The target is large ribosomal subunit protein uL13 from Ralstonia pickettii.

Target sequence: MKTFSAKPHEVKRDWYVIDATDKVLGRVASEVAHRLRGKHKPEFTPHVDTGDFIIVINAAKLRVTGAKTTDKKYYRHSGYPGGIYETTFGKMQQRFPGRALEKAVKGMLPKGPLGYAMIKKLKVYAEGSHPHEAQQPKALEI

Starting design, a 64-residue minibinder: DEEILREIREDLDAIAFLMREIRDTIRDLRRGWISKEDAIKDIEEDLEMIEWFTREVRELLRKL

Co-folded model of the target and the binder:
């Protein structure tokens, strides 16, 4: 009776696309990390990678939290711990659009092999196109 | 000149962060958490950014 749930490698993984235009980096990073971990899924277990593939487009149009109030809260509370300062992310975003997001997301994932597997499912693109049309990704509005 | 010195400091802070990331990647490779291939890729990306920021610091120094 439970044939489709007995094979973990057959866990269905959806593909989503997020348009990062005018979104706050910390907010996007937090949502991406949540989806990569799969905590929103009923079959979530802490030892199995049940997360989805996440495409981020227009990463060059992300806002880094420069606002002194609301936007800083998202960045700090969903927080890349320790050694990352707001100016360092801003600097990286300016020169290397998208890489700051990847690093912020990585900081929110578990340490160890599972976290490395999760980050591989993140695909970040600075511009508005991506090569994953065959996967039929669903738009994710955040 | 205060703007130039601030930009230099920010670039050096970015370099310092990236070097810490490289040390962390090496540690994770030694622990077997990441493959050699993936660790090399991650380190090469961080080195590319370090090279860019280093070049920018040299340009800023010429403006002093």

All structures and binding outcomes here are computed predictions, with no measurements behind them.

Glu48, in the binder's second helix, forms a salt bridge with the target's Arg99. Can you tell whether E48D compromises predicted binding?

Yes, it does, so the starting design remains the reference, the best design so far. Asp48 loses the bridge and only grazes the target's Phe96. Aspartate has the same charge as glutamate but is one methylene shorter, which probably leaves it unable to reach the arginine.

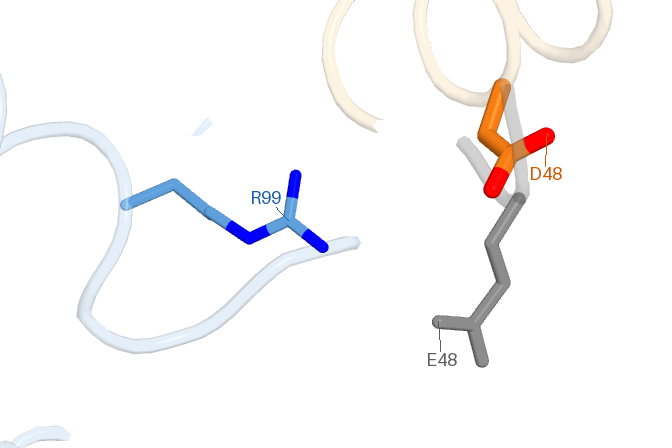
E48D beside the target's Arg99, with the old side chain in gray, the new one in orange and the target in blue. Dashes in these pictures mark polar contacts in a single prediction; a bond that most other predictions lack is treated as absent in the text.

Trp52, in the binder's second helix, rests against the target's Arg95 and Phe96. True or false: W52Y strengthens binding to the target?

True, predicted binding improves slightly, and this mutant becomes the reference. Tyr52 lies against the same two residues. A smaller aromatic ring appears sufficient here, though the contacts do not explain its small advantage.

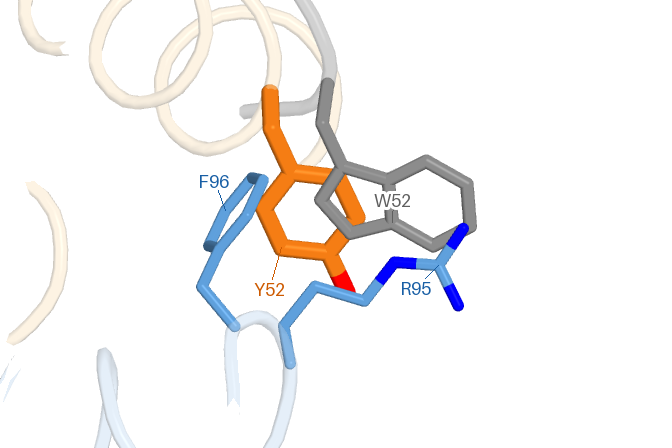
W52Y with the target's Arg95 and Phe96.

Ala14, in the binder's first helix, makes only glancing contact with the target's Thr88. Does A14Q bring about stronger binding than that of the reference?

Yes, stronger binding is predicted, and A14Q is carried forward alongside W52Y. Gln14 settles against Thr88 and hydrogen-bonds to the target's Tyr80. Nearby, the binder's Glu10 and Asp13 gain hydrogen bonds to the target's Thr87 and Tyr85, respectively, although the binder's Phe17 loses some packing. The longer, polar side chain probably helps both by filling space and by supporting bonds to this hydroxyl-rich patch.

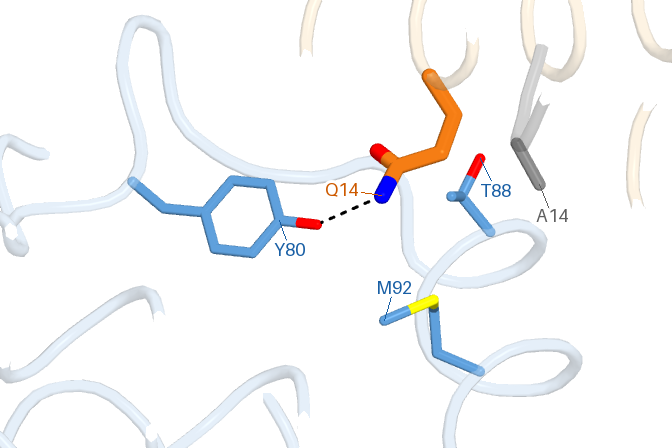
A14Q with the target's Tyr80, Thr88 and Met92.

Ile22, in the binder's first helix, has no lasting contact with the target. Does I22V weaken binding?

No, modelled binding looks unaffected, and the reference keeps isoleucine. Val22 does not engage the target either, and the binder's Glu56 stops touching the target's Lys91 at no evident cost. Trimming one carbon away from the interface seems to matter little.

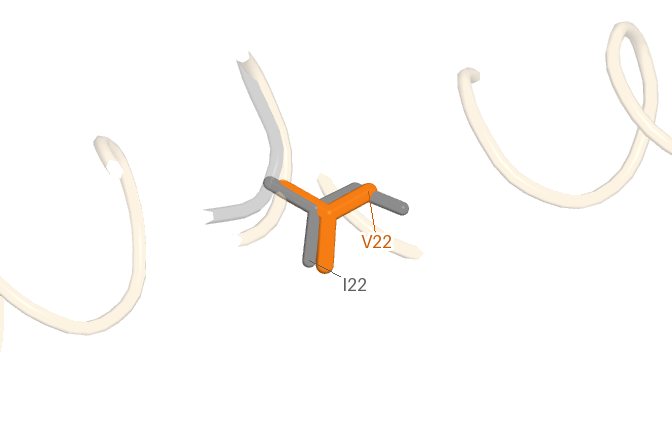
I22V, with no target residue near enough to be drawn.

The binder's Gln14 hydrogen-bonds to the target's Tyr80 and leans on its Thr88. Does Q14V reduce the binder's affinity for the target?

Yes, it probably reduces the predicted affinity, so glutamine stays. Val14 touches the target's Thr88 and Lys91, but its side chain cannot form a hydrogen bond. The bonds from the binder's Glu10 and Asp13 to the target's Thr87 and Tyr85 also disappear. Extra packing around Lys91 may be too little to repay the loss of this polar network.

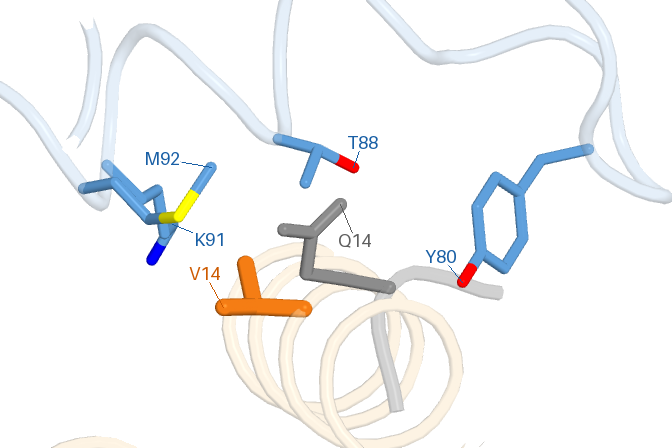
Q14V with the target's Tyr80, Thr88, Lys91 and Met92.

Asp11, in the binder's first helix, makes a salt bridge with the target's Lys91. How would you rate the effect of D11Q on binding?

Neutral, most likely: computed binding is about the same, and the edit is not kept. Gln11 lies against Lys91 without pairing charges. The binder also loses the bridge from its Glu7 to that lysine and the bond from its Gln14 to the target's Tyr80, while its Arg6 gains a hydrogen bond to the backbone of the target's Thr69. These changes may offset one another, or the lost contacts may be worth little on their own.

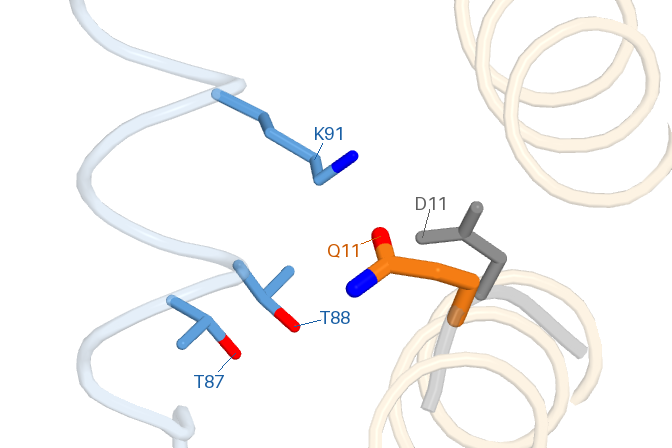
D11Q with the target's Thr87, Thr88 and Lys91.

Phe53, in the binder's second helix, nestles against the target's Thr88, Lys91 and Met92. Can you tell whether F53K compromises binding?

Yes, predicted binding is severely compromised, and the reference stands. The mutant cannot be placed reliably on the target, so its contacts are unknown. A likely cause is that lysine removes a broad nonpolar surface from Met92 while putting a positive charge beside Lys91.

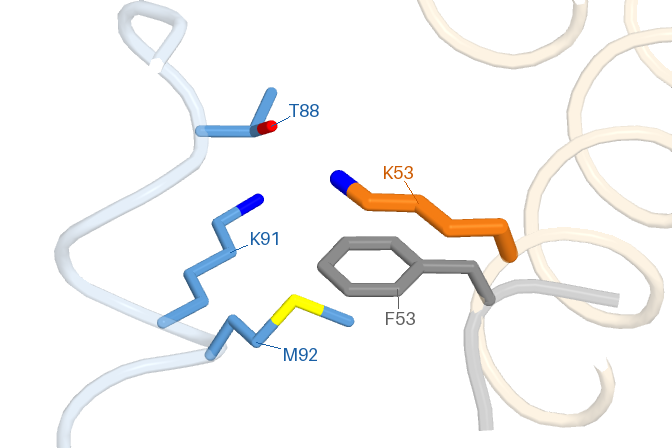
F53K with the target's Thr88, Lys91 and Met92.

Along the binder's first helix, Glu7 forms a salt bridge with the target's Lys91, Gln14 meets the target's Tyr80 and Thr88, and Asp28 hydrogen-bonds to the target's Tyr116. True or false: E7D+Q14V+D28H strengthens binding?

False; modelled binding gets weaker, and none of the edits is kept. Asp7 scarcely reaches Lys91, and Val14 again comes without the hydrogen bonds to the target's Tyr80, Tyr85 and Thr87. His28 preserves both the bond and the packing with Tyr116. Q14V is a plausible contributor, given its probable cost alone, but the other edits may share the blame.

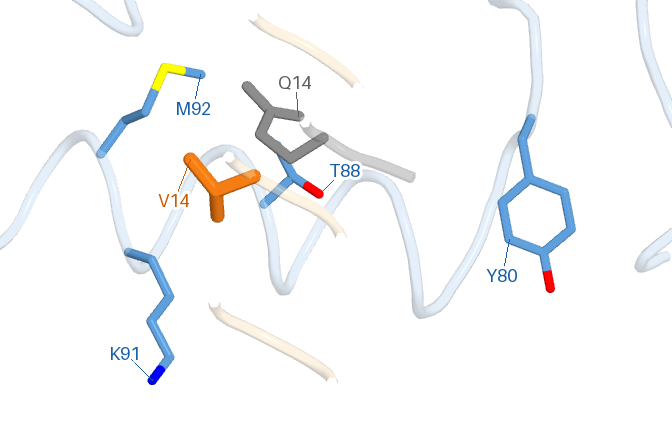
Q14V, one edit of this mutant, with the target's Tyr80, Thr88, Lys91 and Met92.

Glu10, in the binder's first helix, touches the target's Tyr85 and hydrogen-bonds to its Thr87. Ile34, in the binder's loop, rests on the target's Tyr116, which Asp42 in the binder's second helix just brushes. Does E10Y+I34F+D42Y bring about stronger binding than that of the reference?

No, binding is predicted to weaken greatly, and the mutant is set aside. Phe34 and Tyr42 both lie against Tyr116, but Tyr10 hardly meets Thr87. The binder's Asp13 loses its hold on Tyr85, and its Gln14 bonds to the target's backbone in place of the target's Tyr80. A bulky ring at position 10 may disrupt the polar network, although this mutant cannot separate the three edits.

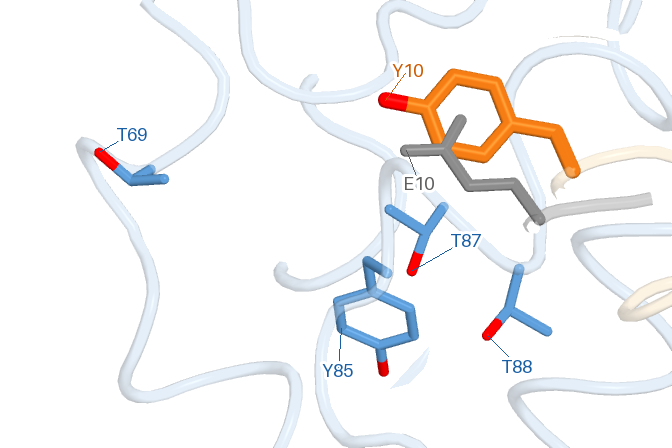
E10Y, one edit of this mutant, with the target's Thr69, Tyr85, Thr87 and Thr88.

Phe17, in the binder's first helix, sits against the target's Tyr80 and Pro81. In the binder's second helix, Asp38 pairs with the target's Lys120, and Met49 fits among the target's Met92, Phe96, Arg99 and Lys103. Does F17E+D38F+M49N weaken binding?

Yes, computed binding is far weaker, so the reference is unchanged. No dependable bound arrangement emerges. Making two nonpolar contact residues polar while removing a salt bridge probably takes away too much at once, but no single edit can be held responsible.

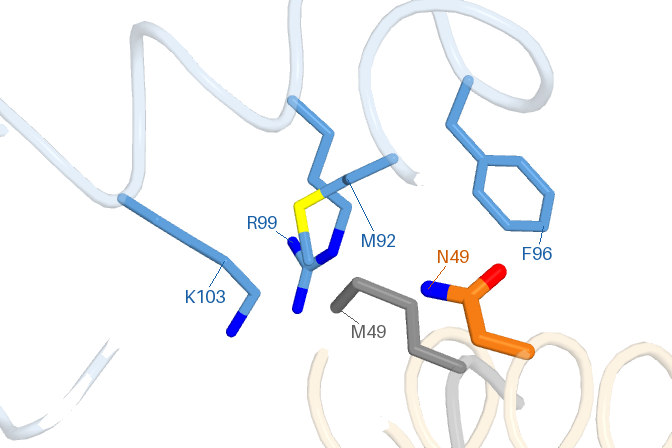
M49N, one edit of this mutant, with the target's Met92, Phe96, Arg99 and Lys103.

The binder's loop residue Ile34 touches the target's Tyr116. Does I34F alone reduce the binder's affinity for the target?

No, it leaves the expected affinity about as it is, and isoleucine stays. Phe34 covers the same tyrosine, suggesting that either nonpolar side chain serves. The bond from the binder's Gln14 to the target's Tyr80 again drops out without a clear penalty, so that bond alone is unlikely to explain glutamine's value. The result also suggests that the large loss with E10Y+I34F+D42Y comes from the other two edits or from the combination.

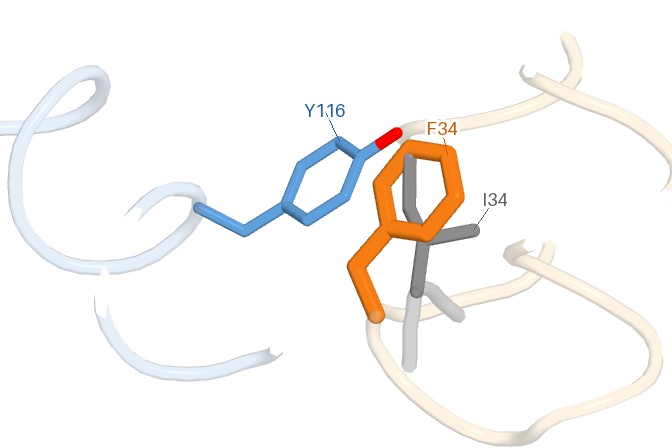
I34F with the target's Tyr116.

Trp33, in the binder's loop, spreads across the target's Lys111, Gly112, Pro113 and Tyr116. Its neighbor Ile34 also touches that tyrosine, while the binder's Gln14 engages the target's Tyr80 and Thr88. How would you rate the effect of Q14L+W33I+I34L on binding?

Harmful, most likely: predicted binding falls, and the edits are dropped. Leu14 contacts the target's Thr88 and Met92 but offers no hydrogen bond, and the binder's Glu10 loses its bond to the target's Thr87. Ile33 no longer reaches Lys111, while Leu34 stays on Tyr116. Both the thinner polar network and the smaller surface at position 33 could contribute.

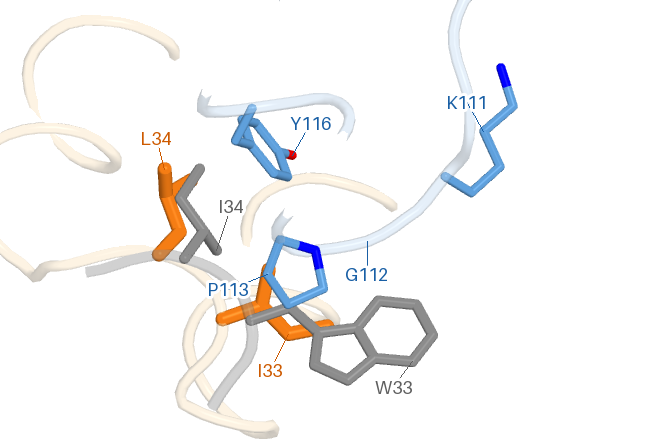
W33I+I34L, two edits of this mutant, with the target's Lys111, Gly112, Pro113 and Tyr116.

In the reference, the binder's Tyr52 lies against the target's Lys91, Arg95 and Phe96. Can you tell whether Y52E compromises binding?

Yes, modelled binding is compromised, and the reference keeps tyrosine. Glu52 gains a salt bridge with Arg95 and still touches Phe96, but it loses Lys91. The binder's Glu7 also gives up its bridge to that lysine, and its Asp13 loses the bond to the target's Tyr85. An aromatic face seems to be worth more here than an added charge pair.

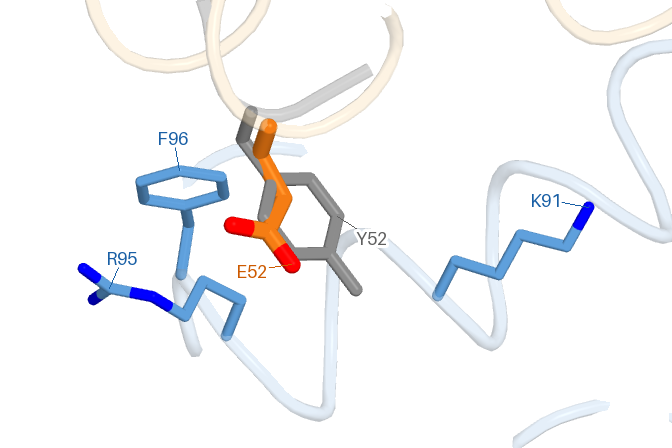
Y52E with the target's Lys91, Arg95 and Phe96.

Glu45, in the binder's second helix, makes a backbone hydrogen bond with the target's Arg99 but sits near the like charge of the target's Glu102. The binder's Met49 contacts the target's Met92, Phe96, Arg99 and Lys103, and the binder's Tyr52 meets the target's Lys91, Arg95 and Phe96. True or false: E45R+M49E+Y52W strengthens binding?

True, predicted binding improves slightly, and this mutant becomes the reference. Arg45 forms a salt bridge with Glu102, though it now lies against the similarly charged Arg99. Glu49 gives up Met92, stays on Phe96 and bridges to both Arg99 and Lys103. Trp52 keeps the partners that tyrosine has in the previous reference. Better charge matching may narrowly outweigh the costs, but no one edit can take the credit.

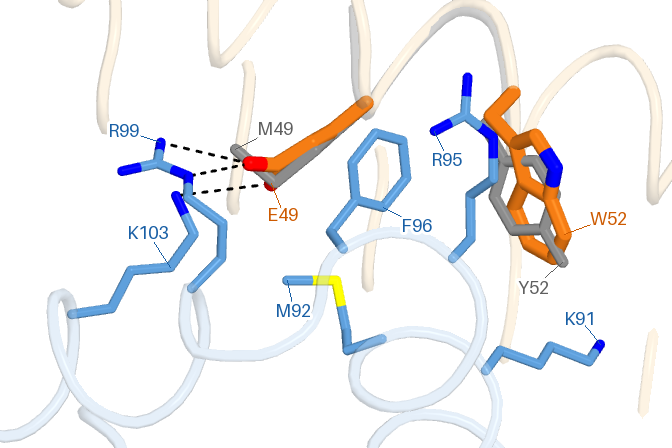
M49E+Y52W, two edits of this mutant, with the target's Lys91, Met92, Arg95, Phe96, Arg99 and Lys103.

This last mutant is the best design overall, and it is predicted to bind far better than the starting design. It carries A14Q+E45R+M49E, with position 52 back at its original tryptophan.

Final sequence: DEEILREIREDLDQIAFLMREIRDTIRDLRRGWISKEDAIKDIERDLEEIEWFTREVRELLRKL

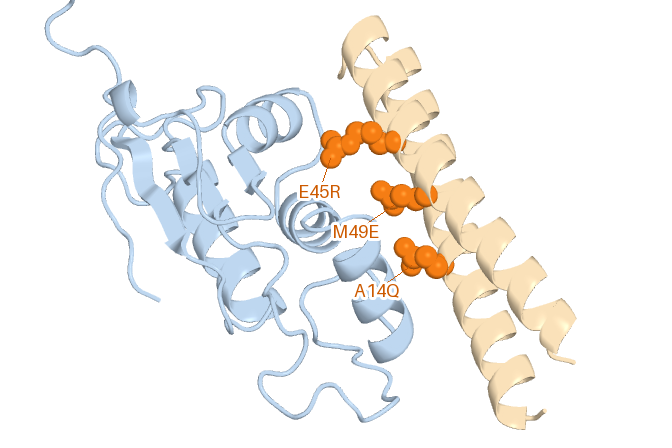
The whole final complex, with the target in pale blue, the binder in pale orange and the side chains that differ from the start as orange spheres.

Against this target, the predictions favor a binder with aromatic packing surrounded by matched charges. The binder's Phe53 covers the target's Thr88, Lys91 and Met92, and tyrosine or tryptophan at binder position 52 covers the target's Arg95 and Phe96. Acidic side chains at binder positions 21, 38, 46, 48, 49 and 56 meet the target's lysines and arginines, with glutamate preferred to aspartate at 48. The binder's Arg45 answers the target's Glu102, although it and Glu49 are supported only as part of a combination.

On the binder's first helix, the predictions favor glutamine at 14, which joins Glu10 and Asp13 in hydrogen bonding to the target's Tyr80, Thr87 and Tyr85. The binder's Phe17 and Trp33 supply further aromatic contact and seem worth keeping, though neither is tested alone. Binder positions 11, 22 and 34 tolerate the single edits tried. The changes to avoid are lysine at 53, glutamate at 52, a shorter acid at 48, probably a nonpolar side chain at 14, and combinations that crowd the polar patch or strip away several nonpolar contacts together.